# Side-chain edits in a minibinder against an ASCH domain-containing protein

A tryptophan near the N-terminus was the most distinctive residue of the site examined on the target, an ASCH domain-containing protein from Bacillota. Its broad indole ring offers both a flat packing surface and a hydrogen-bond donor. All structures and effects on binding described here came from computational prediction, and none was measured in a laboratory.

Target sequence, possibly a single domain of the protein: MKLWDAPFNSIKNGSKTIEMRLNDEKRSTIKVNDVIVFTNISTGDKIKTKVDNLYKYKTFEELYNNHDKISIGYKIDETASFEDMYNYYSKEDIDKYGVVGIEVRVI

Starting binder, a helical minibinder of 73 residues: QLSKKEKEALKLFSILGDLTDDAKKDEKLKELFKENMKKAQSLLEKHPEELKPYNVEFGKFERAFNYIYDGEF

In silico complex, binder last:
């Protein structure tokens, strides 16, 4: 899984524990105890993580209401808004698939 | 009242914003997005005090990259 520097480092240091995606056909195959390897695309560095939990919701608003902003990847000085996710996913796709919070832990 | 470097940063952010929706579907546009991310990152790193207010906006594009390149599960 390819990330730029800041989100990669927040998973590496343990502050970001929840990766957010559509629960599409590809993500629906992810299981607790699966291994996800994250790659820093700017450096080539890799980290191995284990899936500890999967949290399924109909909307990103529900996901944001159930998880701390730091754990989903915001910095302390940022304002978290579920509307940020509409920049990346259409309302139609969100309505079709729902969303998943993938809880990961560096191993 | 914006400096030359601030105008350059905003131009790069405008390019990244325009690419965000379309880059998911097109490998050439993904590479263009990545190239402009490198330019923006380099500009911010070279002028950290002058461009400090722009780090938050760059952070939005760091998150966008995560979702543009989401085929790598």
């Amino acid at each position: 899984m390819k990330l730029w520097d800041a989100p990669f480092n927040s998973i590496k240091n343990g502050s970001k524990t929840i990766e957010m995606r559509l629960n599409d056909e590809k993500r629906s195959t992810i299981k607790v105890n699966d291994v996800i390897v994250f790659t820093n695309i700017s450096t080539g560095d890799k980290i191995k993580t284990k899936v500890d939990n999967l949290y399924k919701y109909k909307t990103f608003e529900e996901l944001y209401n159930n998880h701390d902003k730091i754990s989903i990847g915001y910095k302390i000085d940022e304002t978290a808004s579920f509307e940020d996710m509409y920049n990346y996913y259409s309302k139609e796709d969100i309505d079709k698939y729902g969303v998943v919070g993938i809880e990961v832990r560096v191993i | 009242q914006l400096s030359k470097k601030e105008k350059e940063a905003l131009k790069l952010f405008s390019i990244l914003g325009d690419l965000t929706d379309d880059a998911k579907k097109d490998e050439k546009l993904k590479e263009l997005f990545k190239e402009n991310m490198k330019k923006a990152q380099s500009l911010l790193e070279k002028h950290p005090e002058e461009l400090k207010p722009y780090n938050v906006e760059f952070g939005k594009f760091e998150r966008a990259f995560n979702y543009i390149y989401d085929g790598e599960f």

The model could not place the starting binder on the target with confidence. Each variant was compared with the parent sequence, meaning the best design up to that point. All edits were made in the binder.

## 1. Glu62→Trp + Ala64→Thr

The binder carrying Glu62→Trp + Ala64→Thr was predicted to underperform the parent sequence in binding the target. The edits put a large aromatic ring and a β-branched side chain into helix 3. Neither design had a reliable pose, so contacts could not explain the decline.

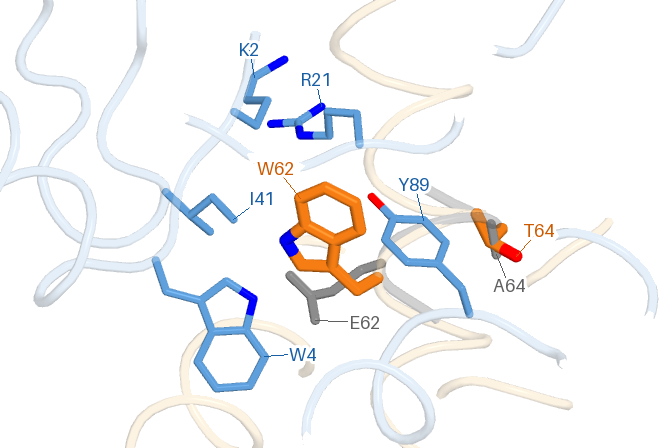
Glu62→Trp + Ala64→Thr, with the old binder laid onto the new pose, old side chains in gray, new ones in orange, and target residues including Trp4, Arg21 and Tyr89 in blue. The close-ups each come from a single predicted structure, whose polar contacts are dashed; the text counts only contacts that most of the models share.

## 2. Gln1→His + Gly59→Ala

When Gln1→His + Gly59→Ala were made, predicted binding stayed about the same. Position 1 lay in the binder's opening loop and position 59 in helix 3. Alanine generally favors a helix more than glycine does, but the binder's placement remained uncertain and the variant was set aside.

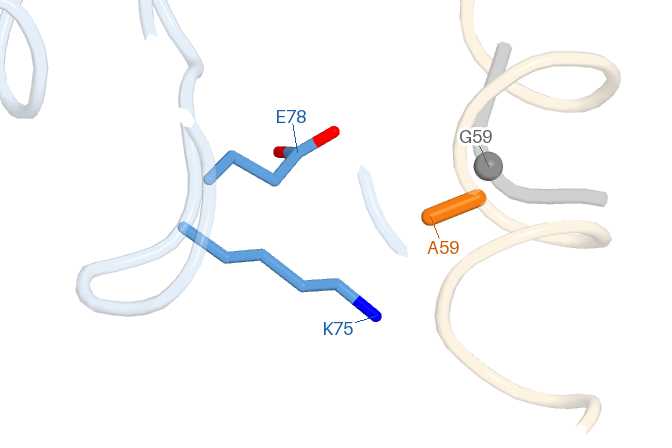
Gly59→Ala with target Lys75 and Glu78.

## 3. Lys34→Leu + Gly59→Ala

The model estimated that Lys34→Leu + Gly59→Ala boosted binding. A confident pose emerged, with Leu34 of binder helix 2 against target Trp4 and Ala59 of helix 3 against target Lys75. Leucine plausibly suited the indole better than a charged lysine did. The neutral result of variant 2, which also contained Ala59, pointed toward Leu34, but neither edit was tested alone. Both were carried forward.

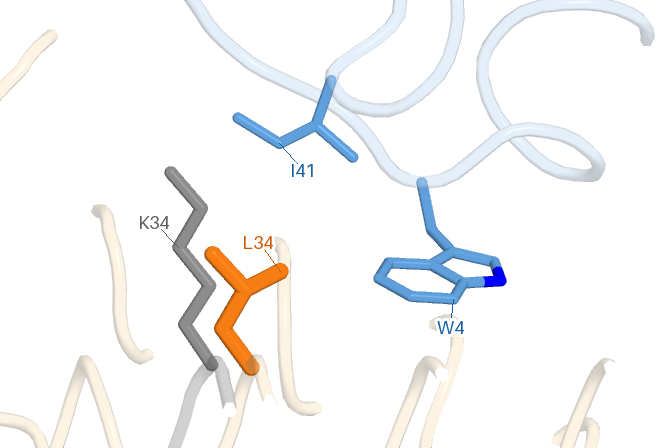
Lys34→Leu with target Trp4 and Ile41.

## 4. Ala9→Val

For Ala9→Val, the prediction was weaker binding than the parent sequence. Ala9, in binder helix 1, had no persistent contact with the target, yet the variant lost its well-defined pose. The contacts did not account for this, although valine may have disturbed the binder's own helical packing.

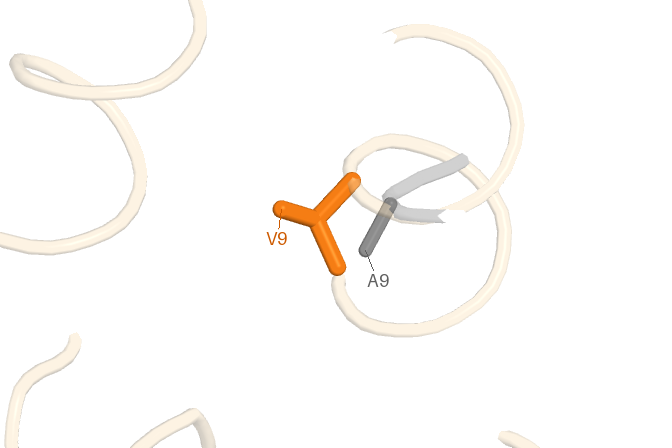
Ala9→Val, with no target residue close enough to be drawn.

## 5. Gln41→Met + Phe65→Trp

With Gln41→Met + Phe65→Trp, the binder fell far short of the parent sequence in modelled binding. Gln41 of binder helix 2 had lain against target Trp4 and hydrogen-bonded to it, while Phe65 of helix 3 had touched target Leu3, Trp4 and Ile41. The variant could not be placed reliably. Loss of the amide, crowding by the larger ring, or both could have been responsible.

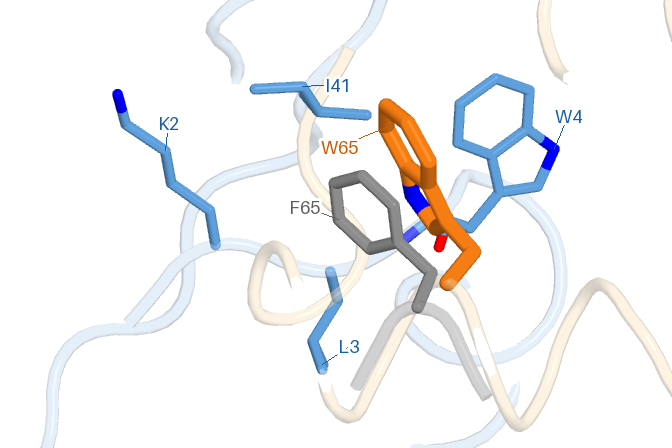
Phe65→Trp, with the variant laid onto the earlier design's pose beside target Lys2, Leu3, Trp4 and Ile41.

## 6. Lys24→Ala + Gln41→Ser

When Lys24→Ala + Gln41→Ser were introduced, predicted binding went down. Lys24 of binder helix 1 had hydrogen-bonded to the backbone of target Tyr88, and binder Gln41 to target Trp4. No dependable pose remained. Both replacements may have been too short to reach those partners, but their effects could not be separated.

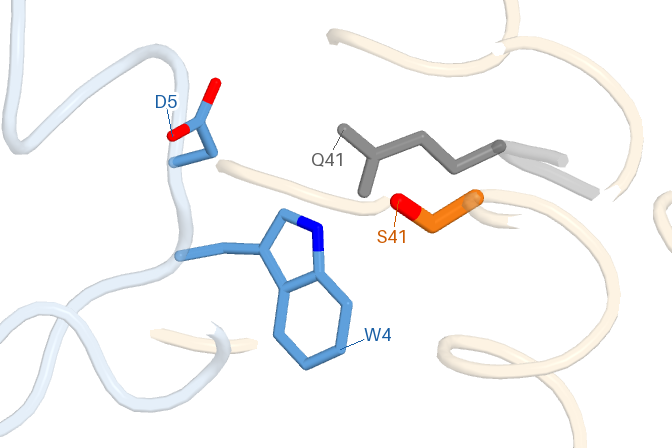
Gln41→Ser with target Trp4 and Asp5.

## 7. Lys24→Asn

The model estimated that Lys24→Asn diminished binding. This helix 1 edit removed the lysine that had reached the backbone of target Tyr88, and the pose became uncertain. Asparagine can also donate a hydrogen bond, so the result suggested that lysine's length or positive charge mattered here.

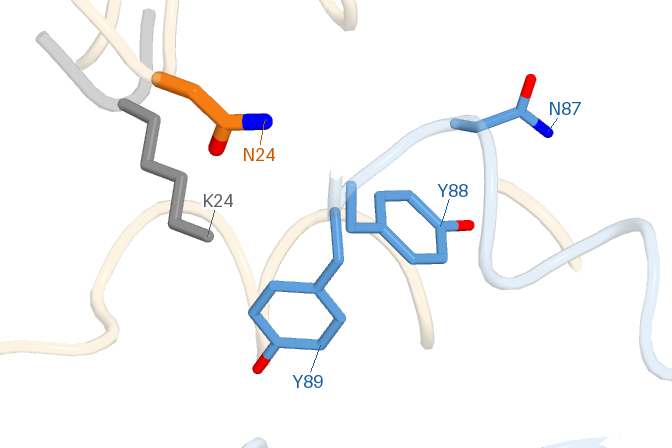
Lys24→Asn with target Asn87, Tyr88 and Tyr89.

## 8. Arg63→Leu

For Arg63→Leu, the computed call was far worse binding. Arg63 of binder helix 3 had rested against target Tyr74 and formed a salt bridge with target Glu78. Arginine can lie along an aromatic ring while pairing with a carboxylate. Leucine offers only nonpolar contact, which probably explained why the variant found no secure placement.

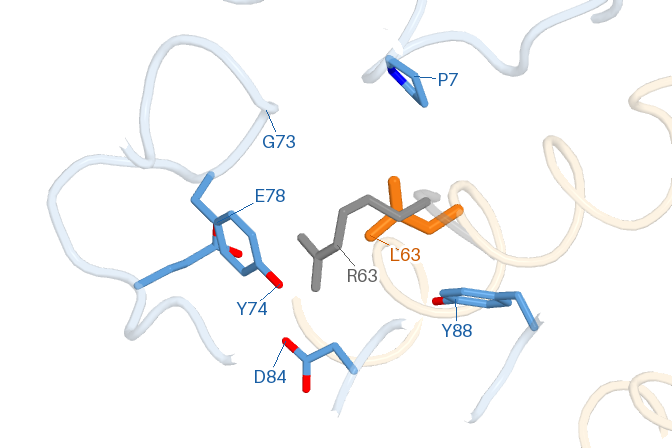
Arg63→Leu with target residues including Tyr74, Glu78 and Asp84.

## 9. Ala59→Asn

The binder bearing Ala59→Asn was predicted to bind less well than the parent sequence. The methyl group of Ala59, in helix 3, had sat against target Lys75, whereas the variant had no clear pose. Asparagine is larger, more polar and less favorable in a helix, and any of these traits could have contributed.

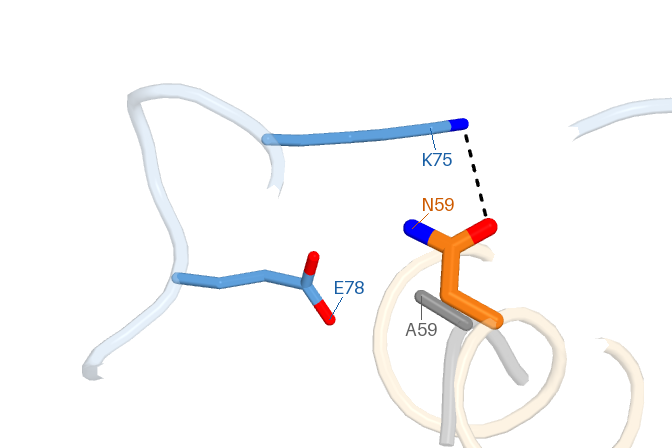
Ala59→Asn with target Lys75 and Glu78.

## 10. Glu62→Asp

On making Glu62→Asp, expected binding dropped sharply. Glu62 of binder helix 3 had contacted target Trp4 and Pro7 while forming a salt bridge with target Lys75. Aspartate kept the charge but was one methylene shorter, and the model lost confidence in the complex. Negative charge alone was apparently insufficient without glutamate's reach or its greater preference for helices.

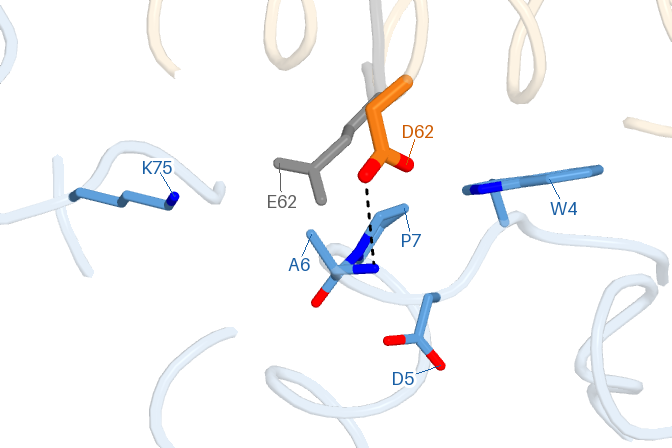
Glu62→Asp with target residues including Trp4, Pro7 and Lys75.

## 11. Tyr67→Glu

The model estimated that Tyr67→Glu greatly diminished binding. Tyr67 of binder helix 3 had nestled among target Arg21, Met85, Tyr88 and Tyr89, and the variant had no trustworthy pose. This largely aromatic and nonpolar patch probably needed a broad ring, and a carboxylate would be costly to bury there even beside an arginine.

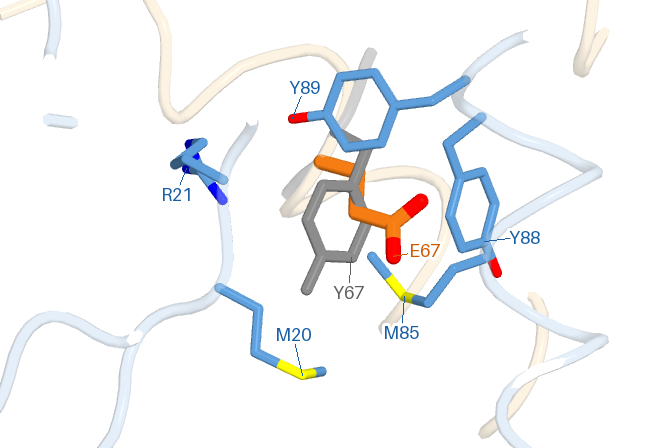
Tyr67→Glu, with the variant laid onto the earlier design's pose beside target Met20, Arg21, Met85, Tyr88 and Tyr89.

## 12. Glu72→Phe

For Glu72→Phe, the prediction was essentially no difference in binding. Glu72, at the end of binder helix 3, had only grazed target Met1, Lys2 and Lys26. Phe72 lay against target Met1, Arg27 and Ile30 and made a backbone hydrogen bond to target Lys26.

Elsewhere, binder Asn66 gained a backbone hydrogen bond to target Arg21, while binder Phe73 lost its contact with that arginine. The gains and the loss may have offset each other, and the edit was not kept.

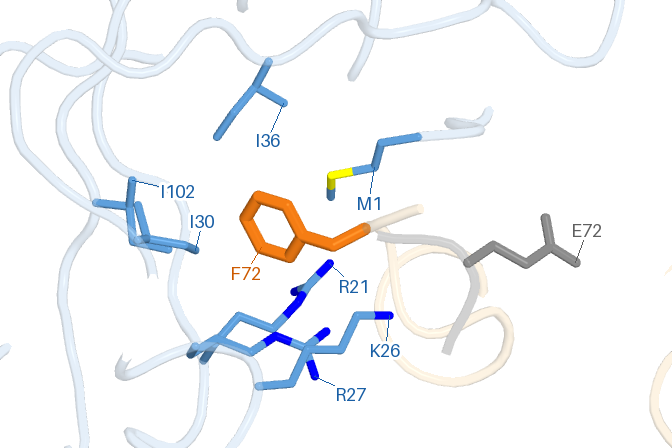
Glu72→Phe, with the old binder laid onto the new pose near target residues including Met1, Lys26, Arg27 and Ile30.

## 13. Glu72→Asp

The binder carrying Glu72→Asp roughly matched the parent sequence in predicted binding. Like glutamate, aspartate only brushed target Met1, Lys2 and Lys26. The same shortening had been very costly at binder position 62, but here there was presumably little contact to lose. Glu72 was retained.

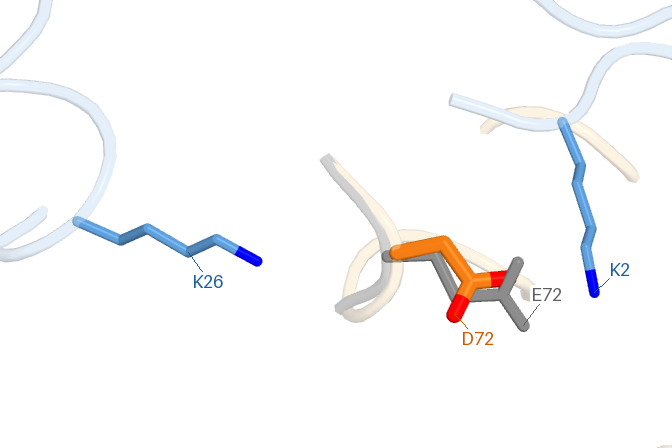
Glu72→Asp with target Lys2 and Lys26.

## 14. Asn66→Lys

When Asn66→Lys was introduced, modelled binding fell steeply. Asn66 of binder helix 3 had touched target Leu3 and hydrogen-bonded to target Glu19 and Arg21. With lysine, the binder no longer docked convincingly. Although lysine could in principle pair with Glu19, repulsion from Arg21 or a poor fit of the longer chain may have prevailed.

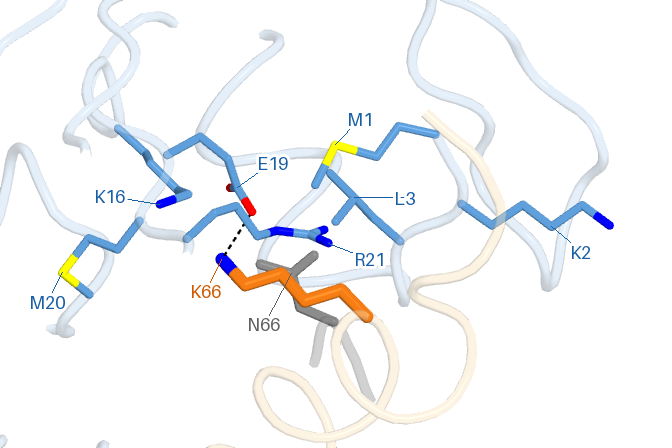
Asn66→Lys with target residues including Leu3, Glu19 and Arg21.

## 15. Asn66→Glu

By the model's estimate, Asn66→Glu strengthened binding. Binder Glu66 kept the contact with target Leu3, added one with target Met1, and formed a salt bridge with target Arg21 where asparagine had made a hydrogen bond. Binder Phe65 also gained contact with target Lys2.

The new carboxylate sat close to the like charge of target Glu19, but the salt bridge and added packing appeared to outweigh that penalty. Together with the lysine result, this suggested that Arg21 set the charge preference here. The edit entered the parent sequence.

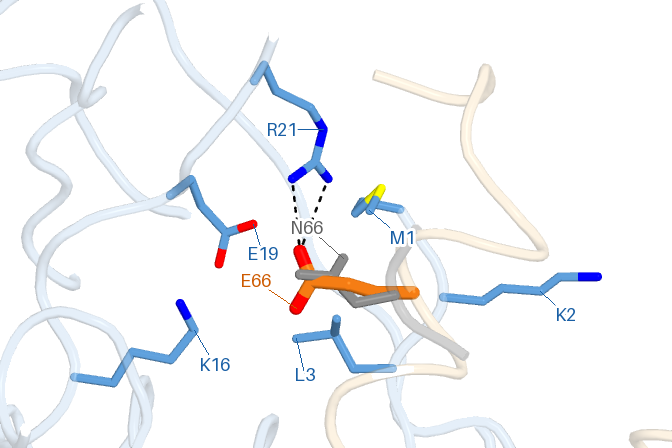
Asn66→Glu with target residues including Met1, Leu3, Glu19 and Arg21.

## 16. Tyr67→Val

For Tyr67→Val, the computed verdict was much weaker binding. The helix 3 tyrosine had still spanned target Arg21, Met85, Tyr88 and Tyr89, and without it the pose was unresolved. Both a charged and a small nonpolar replacement had now fared badly, implying that this patch depended on tyrosine's size, ring or hydroxyl.

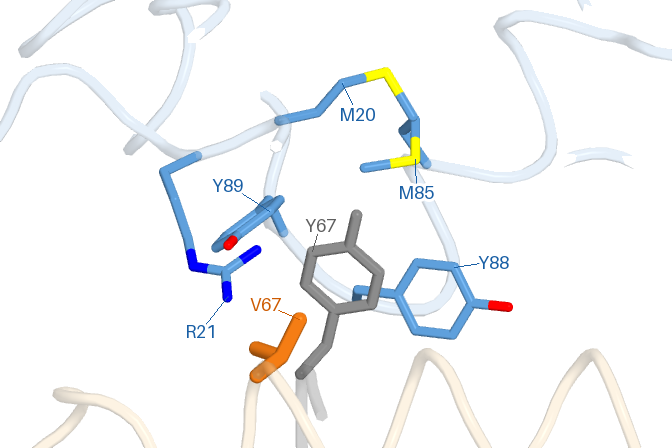
Tyr67→Val with target Met20, Arg21, Met85, Tyr88 and Tyr89.

## 17. Gln41→Ile

The binder with Gln41→Ile was predicted to underperform the parent sequence by a wide margin. In helix 2, glutamine had supplied both packing and a hydrogen bond to target Trp4. Isoleucine's branched, nonpolar side chain could not make that bond, and the placement became unreliable. A need for a long polar side chain would also fit the methionine and serine variants, although each of those carried a second edit.

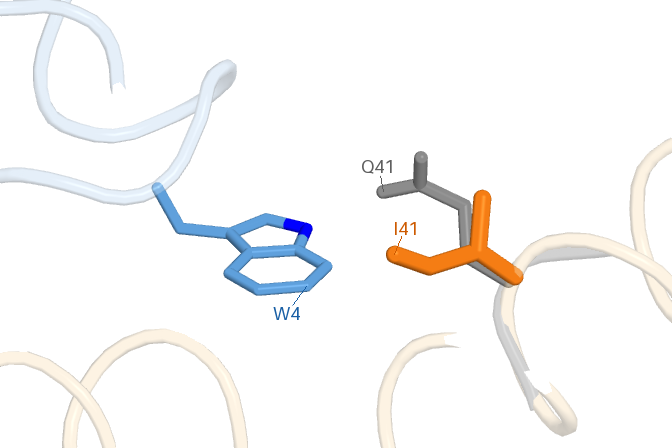
Gln41→Ile, with the variant laid onto the earlier design's pose beside target Trp4.

## 18. Phe65→Val

When Phe65→Val was made, predicted binding rose markedly. Phe65 of binder helix 3 had contacted target Lys2, Leu3, Trp4 and Ile41, whereas Val65 touched only Trp4. Elsewhere, binder Leu34 and Tyr69 gained contact with target Ile41, and binder Tyr67 gained a hydrogen bond to the backbone of target Met20. Binder Val56 and Phe58 lost their contacts with target Asp77 and Trp4, respectively.

The smaller side chain may have let the surrounding residues settle into a better fit, even though it touched less of the target itself. The edit was carried forward.

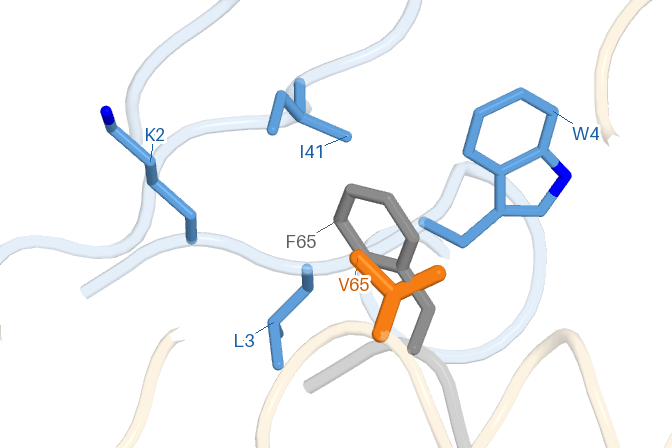
Phe65→Val with target Lys2, Leu3, Trp4 and Ile41.

## 19. Glu66→Phe

The model estimated that Glu66→Phe severely reduced binding. Glu66 of binder helix 3 had lain against target Met1 and Leu3 and paired with target Arg21. Phenylalanine removed the like charge near target Glu19, but left no credible pose. The likely costs were the missing salt bridge and a bulky nonpolar ring beside charged target residues. The edit was discarded.

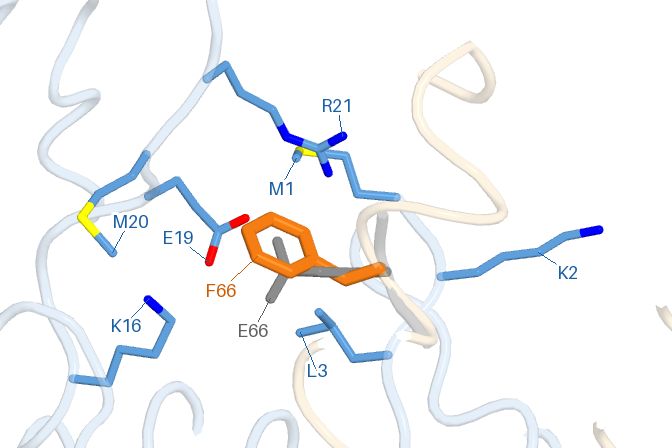
Glu66→Phe with target residues including Met1, Leu3, Glu19 and Arg21.

## Final design and the target's preferences

The best design was variant 18, which carried Lys34→Leu + Gly59→Ala + Phe65→Val + Asn66→Glu. It had a confidently modelled interface and was predicted to bind far better than the starting binder.

Final sequence: QLSKKEKEALKLFSILGDLTDDAKKDEKLKELFLENMKKAQSLLEKHPEELKPYNVEFAKFERAVEYIYDGEF

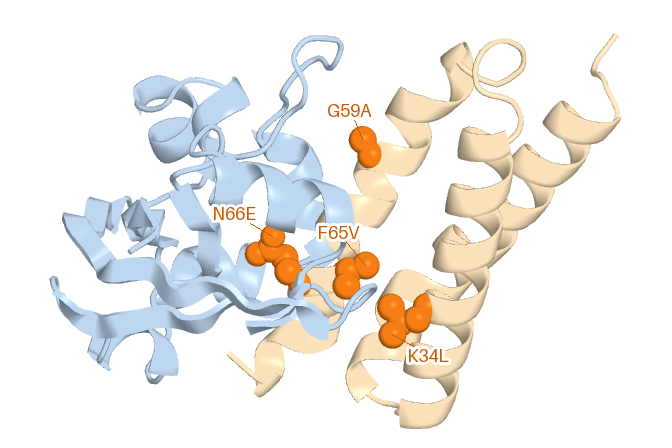
The whole final complex, with the target in pale blue, the binder in pale orange, and side chains that differ from the start as orange spheres.

Around target Trp4, the predictions favored moderately sized nonpolar side chains, with leucine at binder position 34 and valine at 65, alongside a hydrogen-bonding glutamine at 41. Binder Met37 also touched this tryptophan but was never varied. The patch formed by target Arg21, Met85, Tyr88 and Tyr89 favored tyrosine at binder position 67, with binder Lys24 reaching the backbone of target Tyr88.

The predictions also favored long, complementary charged side chains along helix 3: binder Glu62 for target Lys75, binder Arg63 for target Glu78, and binder Glu66 for target Arg21. A compact alanine suited binder position 59. Binder position 72 tolerated both replacements tried, although its glutamate paired with target Lys2 in the final complex. Nearby, binder Asp70 formed salt bridges with target Arg21 and Arg27, and binder Phe73 lay among target residues including Ile30, Ile36 and Ile102, but no edit tested either.

In the binder, the predictions argued against a large aromatic ring at 65, lysine or phenylalanine at 66, and asparagine at 59. They also disfavored shortening Lys24 or Glu62, giving up Gln41, Arg63 or Tyr67, and placing valine at position 9, away from the interface.